Side-chain choices in a minibinder for a DinB superfamily protein

How can a binder cover nonpolar side chains while accommodating the charged groups scattered among them? That is the problem at this largely helical site on a DinB superfamily protein from Bacillales, where leucines and isoleucines share the surface with arginine, lysine and glutamate. The binder has 79 residues and meets the site with two helices and their adjoining loops.

Target sequence: MSIGKAYLTAVRGRFNQLKDLGDRAVAQLDGQDIHYVPGPESNSIAVIVRHLSGNMISRWTDFLTTDGEKPDRNRDGEFETVSVTKAELQEISEAGWKLLFGALDSLEEEDLLKKILIRGEPHTVIEAMERHLSHVAFHIGQIVYIAKMLKGENWEMLSIPKGQSEAYRTKTPGQ

Starting binder: GDLDGLDEEEVEDLEEFIINHVKNRLMWYGIFKYLPEDKEAAEKVRRDMREFLELFLELAKKDGQKRLVKVTEKKLREI

A model of the two together, with the target as the first chain:
């Protein structure tokens, strides 16, 4: 087994795991809960999800040939209040994840040490993927923490959902 | 093999990758461990990290990449 294939398989699985964790956390919330702001310097789950989606789209669109910070990205707008339902927020989330997974699925082993730019600074493709995985993991952690806080004793554990074990397993290759 | 013919910059990039790979997974492990109902997910992150590093170490040894062997062995001892 090649190291490049093993890495791509593992990273794909890690992103799937994080997406599933965030999706299942949000699924437990009422439509108003996604707008709860924990404190004056904090973001709601809705804002965090919009930020993640905007970041994914900017980072991974045409990523081998264009800078990972697109000139038309409105990053400041990602942190403004959003007026969306849960269904609309999920659509925003899915757009970002679709772009990310499309980019991951397009990668070949020979691409992994190629240099790409993020704000004009060179990164290997694998360094850019690791940087993004860290960023996603951090924000998914925020989402889960806020959701658990809001649900209190009504929180449902984020174990693998019954009846979805095969879907989760195939999205996390190498397990 | 997979790690043959690397130039100096590529070796340095892979050293940094191994260091960051572990750092990122340990951060993720801490997040899942902080939410104890997800203990199996946390242990899976740790297990998968070890398995990947062991594969990388095997290939680095096979291809004579002494610097990559050294950093990978160090990280395996730390996890």

All structures and outcomes are computed rather than measured, with each substitution judged by how a structure prediction model rates the interface. Each design makes one substitution in the best design so far.

Design 1. What happens on changing glutamate 37 to aspartate, in the loop between the binder's helices?

Result: Predicted affinity is about the same, and glutamate stays. The shorter side chain still touches target Met157 but loses a salt bridge to target Lys148 and a hydrogen bond to target Trp155, suggesting that these polar links add little here.

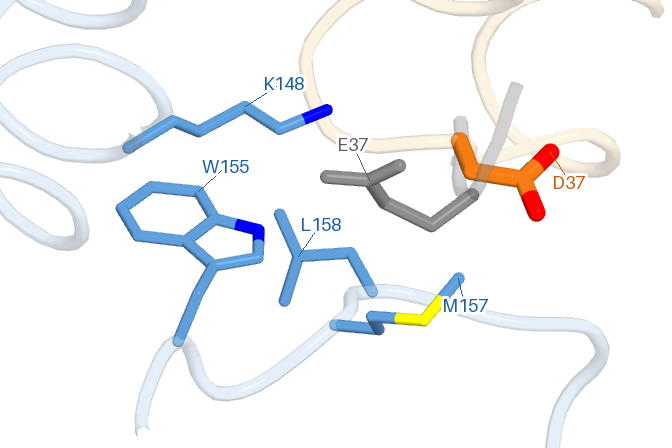
Glutamate 37 (old, gray) to aspartate (new, orange), with target Lys148, Trp155 and Met157 in blue. Here and below, any dashes link polar atoms that lie close in one sampled model; the discussion ignores those that don't recur across predictions.

Design 2. How does leucine 6 to phenylalanine, in the binder's opening loop, fare?

Result: It scores below the starting design. Leucine has no consistent target contact, yet the phenylalanine variant cannot be placed reliably on the target. The contacts do not explain why.

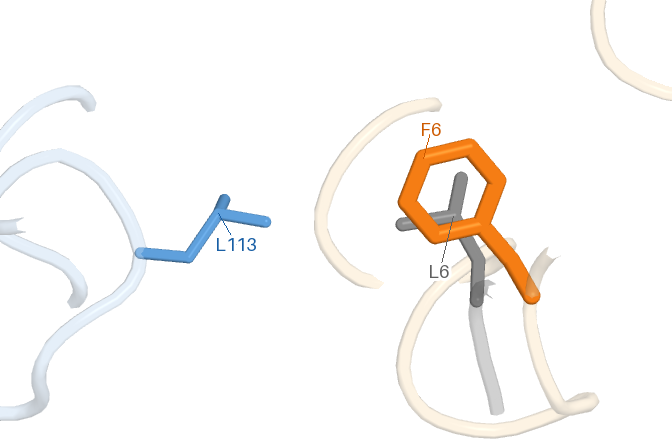
Leucine 6 to phenylalanine, overlaid on the earlier pose, with target Leu113.

Design 3. What follows from changing aspartate 13 to asparagine in the first helix?

Result: Predicted affinity decreases. Aspartate forms a salt bridge with target Lys115 and rests against target Thr124, whereas with asparagine the binder's placement becomes uncertain. The two side chains are similar in size, so the missing charge is the likely cause.

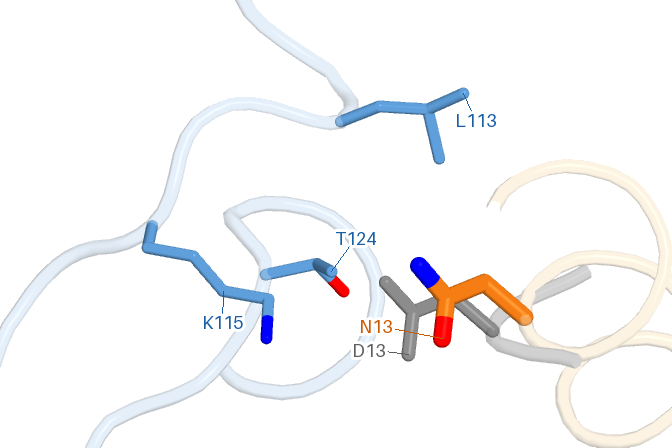
Aspartate 13 to asparagine, with target Lys115 and Thr124.

Design 4. At the end of the first helix, what does proline 36 to alanine do?

Result: Predicted affinity increases greatly, and alanine is carried forward. Proline only grazes target Lys148, while alanine sits against target Leu21. Replacing proline also restores a backbone NH and removes a rigid ring, which may let the helix end settle more comfortably.

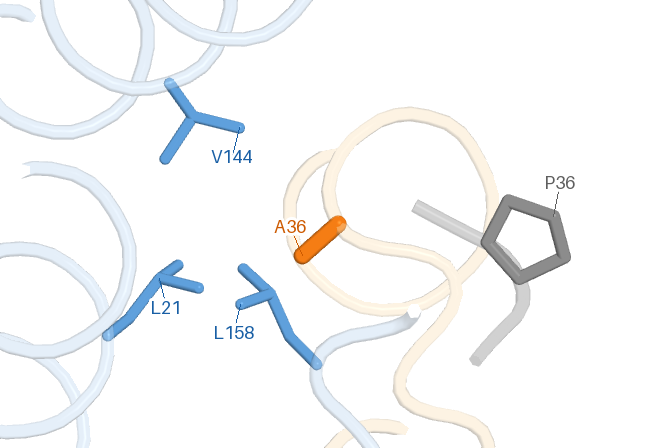
Proline 36 to alanine, overlaid in the new pose, with target Leu21, Val144 and Leu158.

Design 5. How does phenylalanine 17 to leucine, in the first helix, compare?

Result: This design scores far below the best design so far. Leucine still reaches target Tyr7 and Ile126 but no longer Glu130, and binder Leu14 loses touch with target Leu113. The broad aromatic ring probably fills space that leucine cannot.

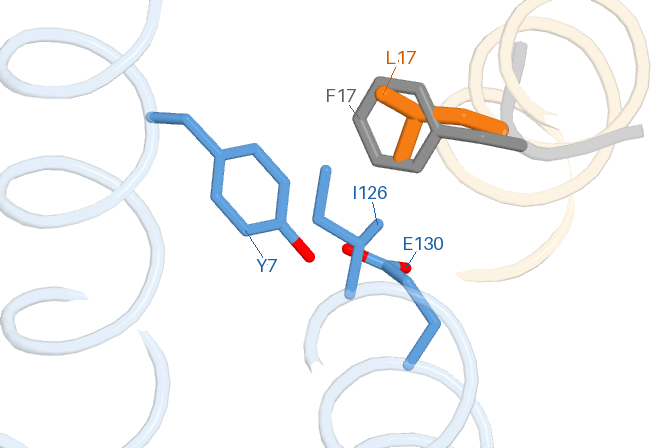
Phenylalanine 17 to leucine, with target Tyr7, Ile126 and Glu130.

Design 6. What is the effect of alanine 36 to serine?

Result: Predicted affinity decreases. The side chain's contact shifts from target Leu21 to target Leu158. Serine's hydroxyl may be poorly suited to these nonpolar neighbors, whose side chains offer no hydrogen bond.

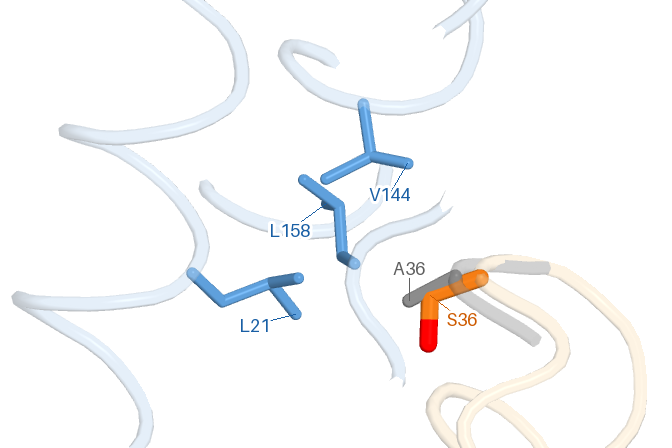
Alanine 36 to serine, with target Leu21, Val144 and Leu158.

Design 7. In the second helix, how does phenylalanine 56 to tryptophan fare?

Result: Tryptophan scores below phenylalanine. Both lie against target Ile3, so the contacts give no clear reason, though the larger ring may be harder to accommodate.

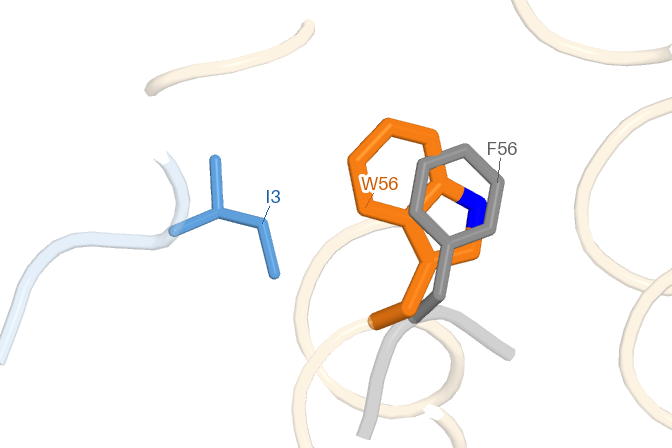
Phenylalanine 56 to tryptophan, with target Ile3.

Design 8. What comes of isoleucine 31 to leucine in the first helix?

Result: Predicted affinity increases, and leucine is kept. Isoleucine touches target Ala137, while leucine reaches target Leu21. Because the two are isomers, the gain plausibly reflects shape: leucine branches farther from the backbone, which also tends to suit a helix.

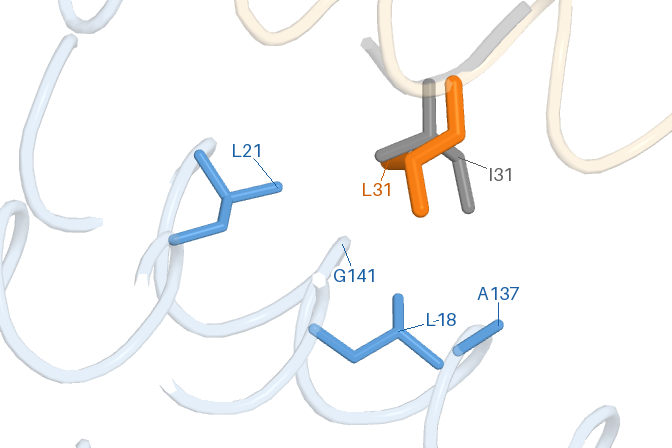
Isoleucine 31 to leucine, with target Leu18, Leu21 and Ala137.

Design 9. What does leucine 55 to tyrosine do in the second helix?

Result: The variant scores below the best design so far. Tyrosine retains the contact with target Ile3 and adds a hydrogen bond to the backbone of target Met1. However, target Arg14 loses contact with binder Val45 and ends up near the similarly charged binder Lys44, which may outweigh the new bond.

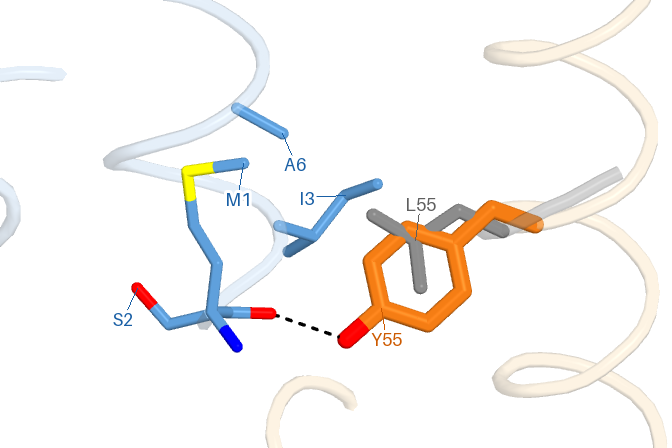
Leucine 55 to tyrosine, with target Met1 and Ile3.

Design 10. Midway along the first helix, what follows from asparagine 24 to aspartate?

Result: Predicted affinity decreases sharply. Asparagine hydrogen-bonds to target Glu130 and Ser134. Aspartate keeps only the serine bond and sets a negative charge beside the glutamate, so repulsion is the likely cost. Binder Leu31 also loses its contact with target Leu21.

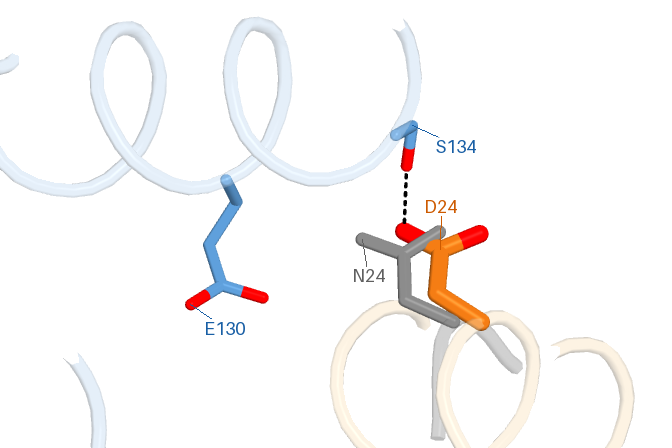
Asparagine 24 to aspartate, with target Glu130 and Ser134.

Design 11. Early in the second helix, how does glutamate 40 to valine compare?

Result: The two score about level, and glutamate stays. It touches target Lys162 and hydrogen-bonds to that residue's backbone, while valine finds no regular partner. This contact appears dispensable.

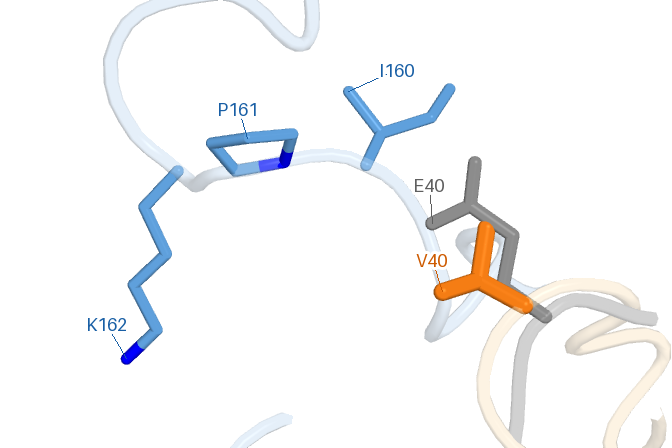
Glutamate 40 to valine, with target Ile160, Pro161 and Lys162.

Design 12. What happens with aspartate 13 to tyrosine?

Result: Predicted affinity decreases. Tyrosine lies against target Leu113 and Thr124 and hydrogen-bonds to the latter, but target Lys115 loses its salt bridges to both binder Asp13 and binder Glu9. Binder Leu14 and Phe17 give up some packing too. As with asparagine, removing the negative charge seems costly.

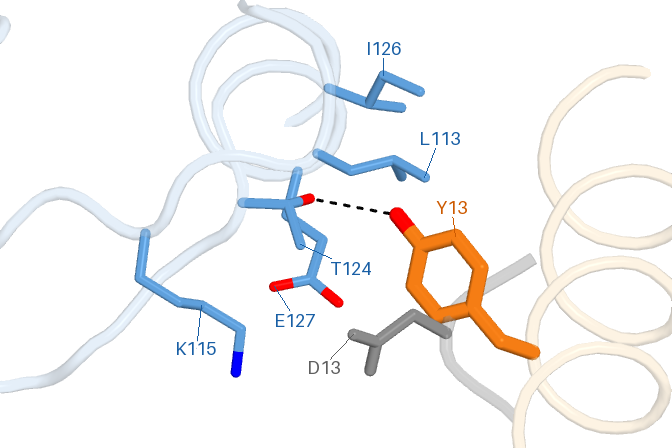
Aspartate 13 to tyrosine, with target Leu113, Lys115 and Thr124.

Design 13. What is the effect of arginine 25 to glycine in the first helix?

Result: Glycine scores below arginine. The salt bridge to target Glu130 disappears, as does the one between binder Asp48 and target Arg14. Binder His21 gains a hydrogen bond to target Glu130, apparently too little to compensate. Glycine may also loosen the helix.

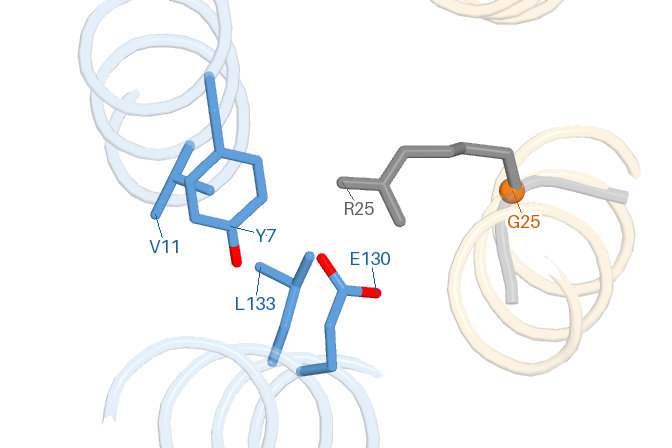
Arginine 25 to glycine, with target Tyr7, Glu130 and Leu133.

Design 14. How does alanine 36 to glycine fare?

Result: Predicted affinity is essentially unchanged, and alanine stays. Glycine only brushes target Leu21 and Leu158, so alanine's earlier gain probably owes more to removing proline than to packing its methyl group. Serine's penalty would then come from its hydroxyl.

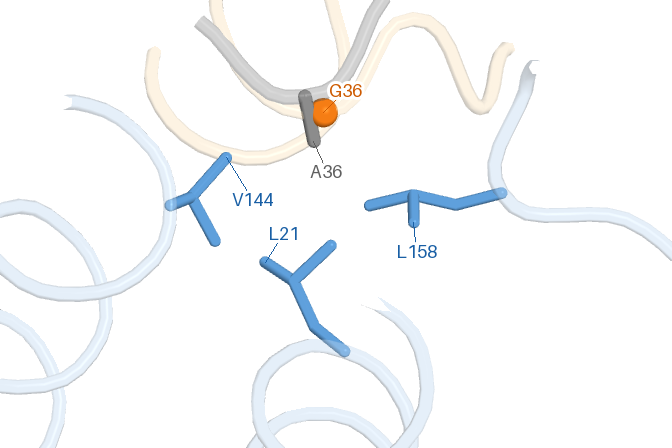
Alanine 36 to glycine, with target Leu21, Val144 and Leu158.

Design 15. In the second helix, what comes of leucine 59 to lysine?

Result: Lysine scores far above leucine and is carried forward. Both touch target Ile3, which lysine can do through its hydrocarbon stem. Binder Leu3 now also reaches that residue, while binder Asp38 loses its packing against target Ser159. These small shifts hardly explain so large a gain, though a charged tip may suit a partly exposed position.

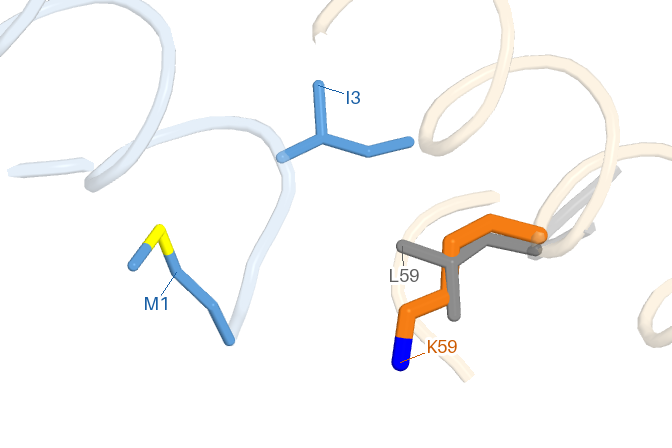
Leucine 59 to lysine, with target Met1 and Ile3.

Design 16. What does tryptophan 28 to isoleucine do in the first helix?

Result: Predicted affinity increases, and isoleucine is kept. It preserves contact with target Leu133 and Ala137 and exchanges target Arg14 for Leu18, suggesting that a compact side chain fits this nonpolar patch better. Nearby, binder Asn24 trades its hydrogen bond with target Ser134 for one to the backbone of target Glu130.

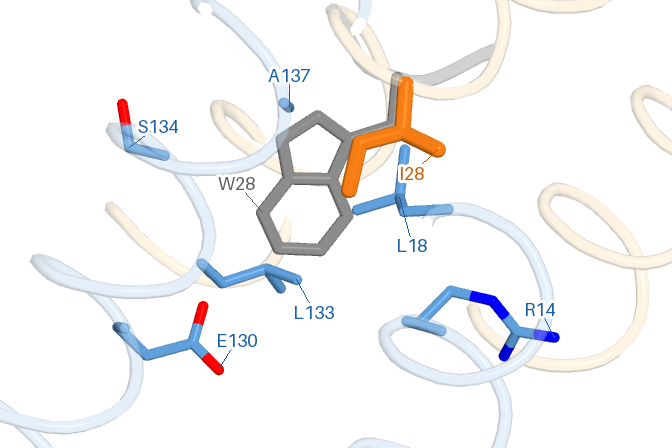
Tryptophan 28 to isoleucine, with target Arg14, Leu18, Leu133 and Ala137.

Design 17. What follows from isoleucine 28 to asparagine?

Result: Predicted affinity decreases steeply, and the binder has no dependable modelled position. Asparagine would put a polar amide where isoleucine meets target Leu18, Leu133 and Ala137, probably shedding water without gaining hydrogen bonds in return.

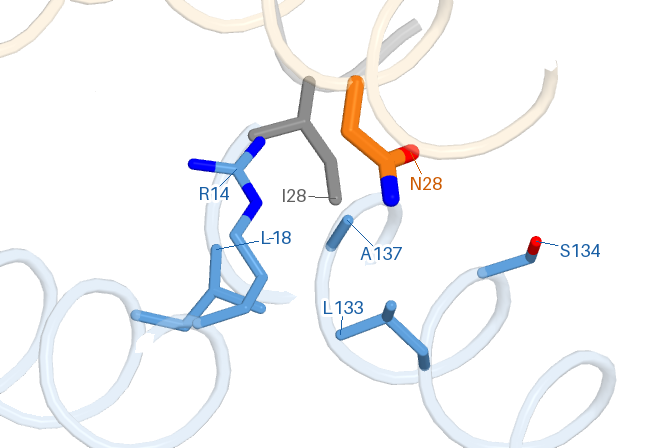
Isoleucine 28 to asparagine, with target Leu18, Leu133 and Ala137.

Design 16 is the best overall, scoring far above the start with a confidently predicted interface. It combines proline 36 to alanine, isoleucine 31 to leucine, leucine 59 to lysine and tryptophan 28 to isoleucine.

Final binder: GDLDGLDEEEVEDLEEFIINHVKNRLMIYGLFKYLAEDKEAAEKVRRDMREFLELFLEKAKKDGQKRLVKVTEKKLREI

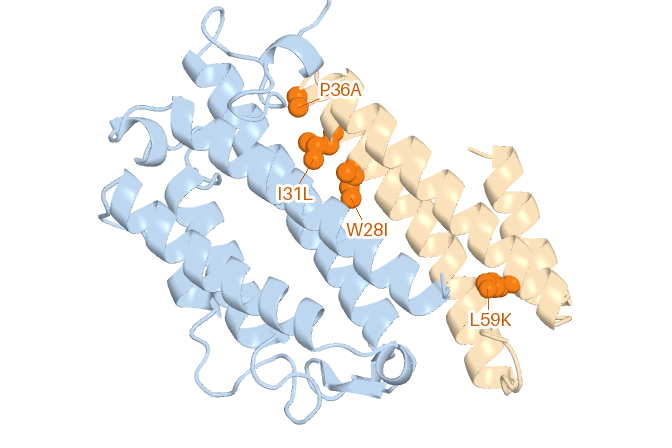
The final complex, with the target pale blue, the binder pale orange and side chains that differ from the start as orange spheres.

The predictions favor a binder whose first helix presents well-fitted nonpolar side chains: aromatic Phe17 against target Tyr7 and Ile126, compact Ile28 against target Leu18, Leu133 and Ala137, and Leu31 against target Leu21. Alanine or glycine suits binder position 36. Around target Ile3, they favor binder Leu55, Phe56 and Lys59.

Among polar groups, they favor binder Asn24 and Arg25 as partners for target Glu130. They also favor an acid at binder position 13, although in the final model only binder Glu9 bridges to target Lys115. The polar contacts of binder Glu37 and Glu40 seem to matter less.

The binder changes to avoid are a negative charge at position 24, a polar amide at 28, leucine at 17, proline or serine at 36, glycine at 25, and the bulkier aromatics tried at 6, 55 and 56.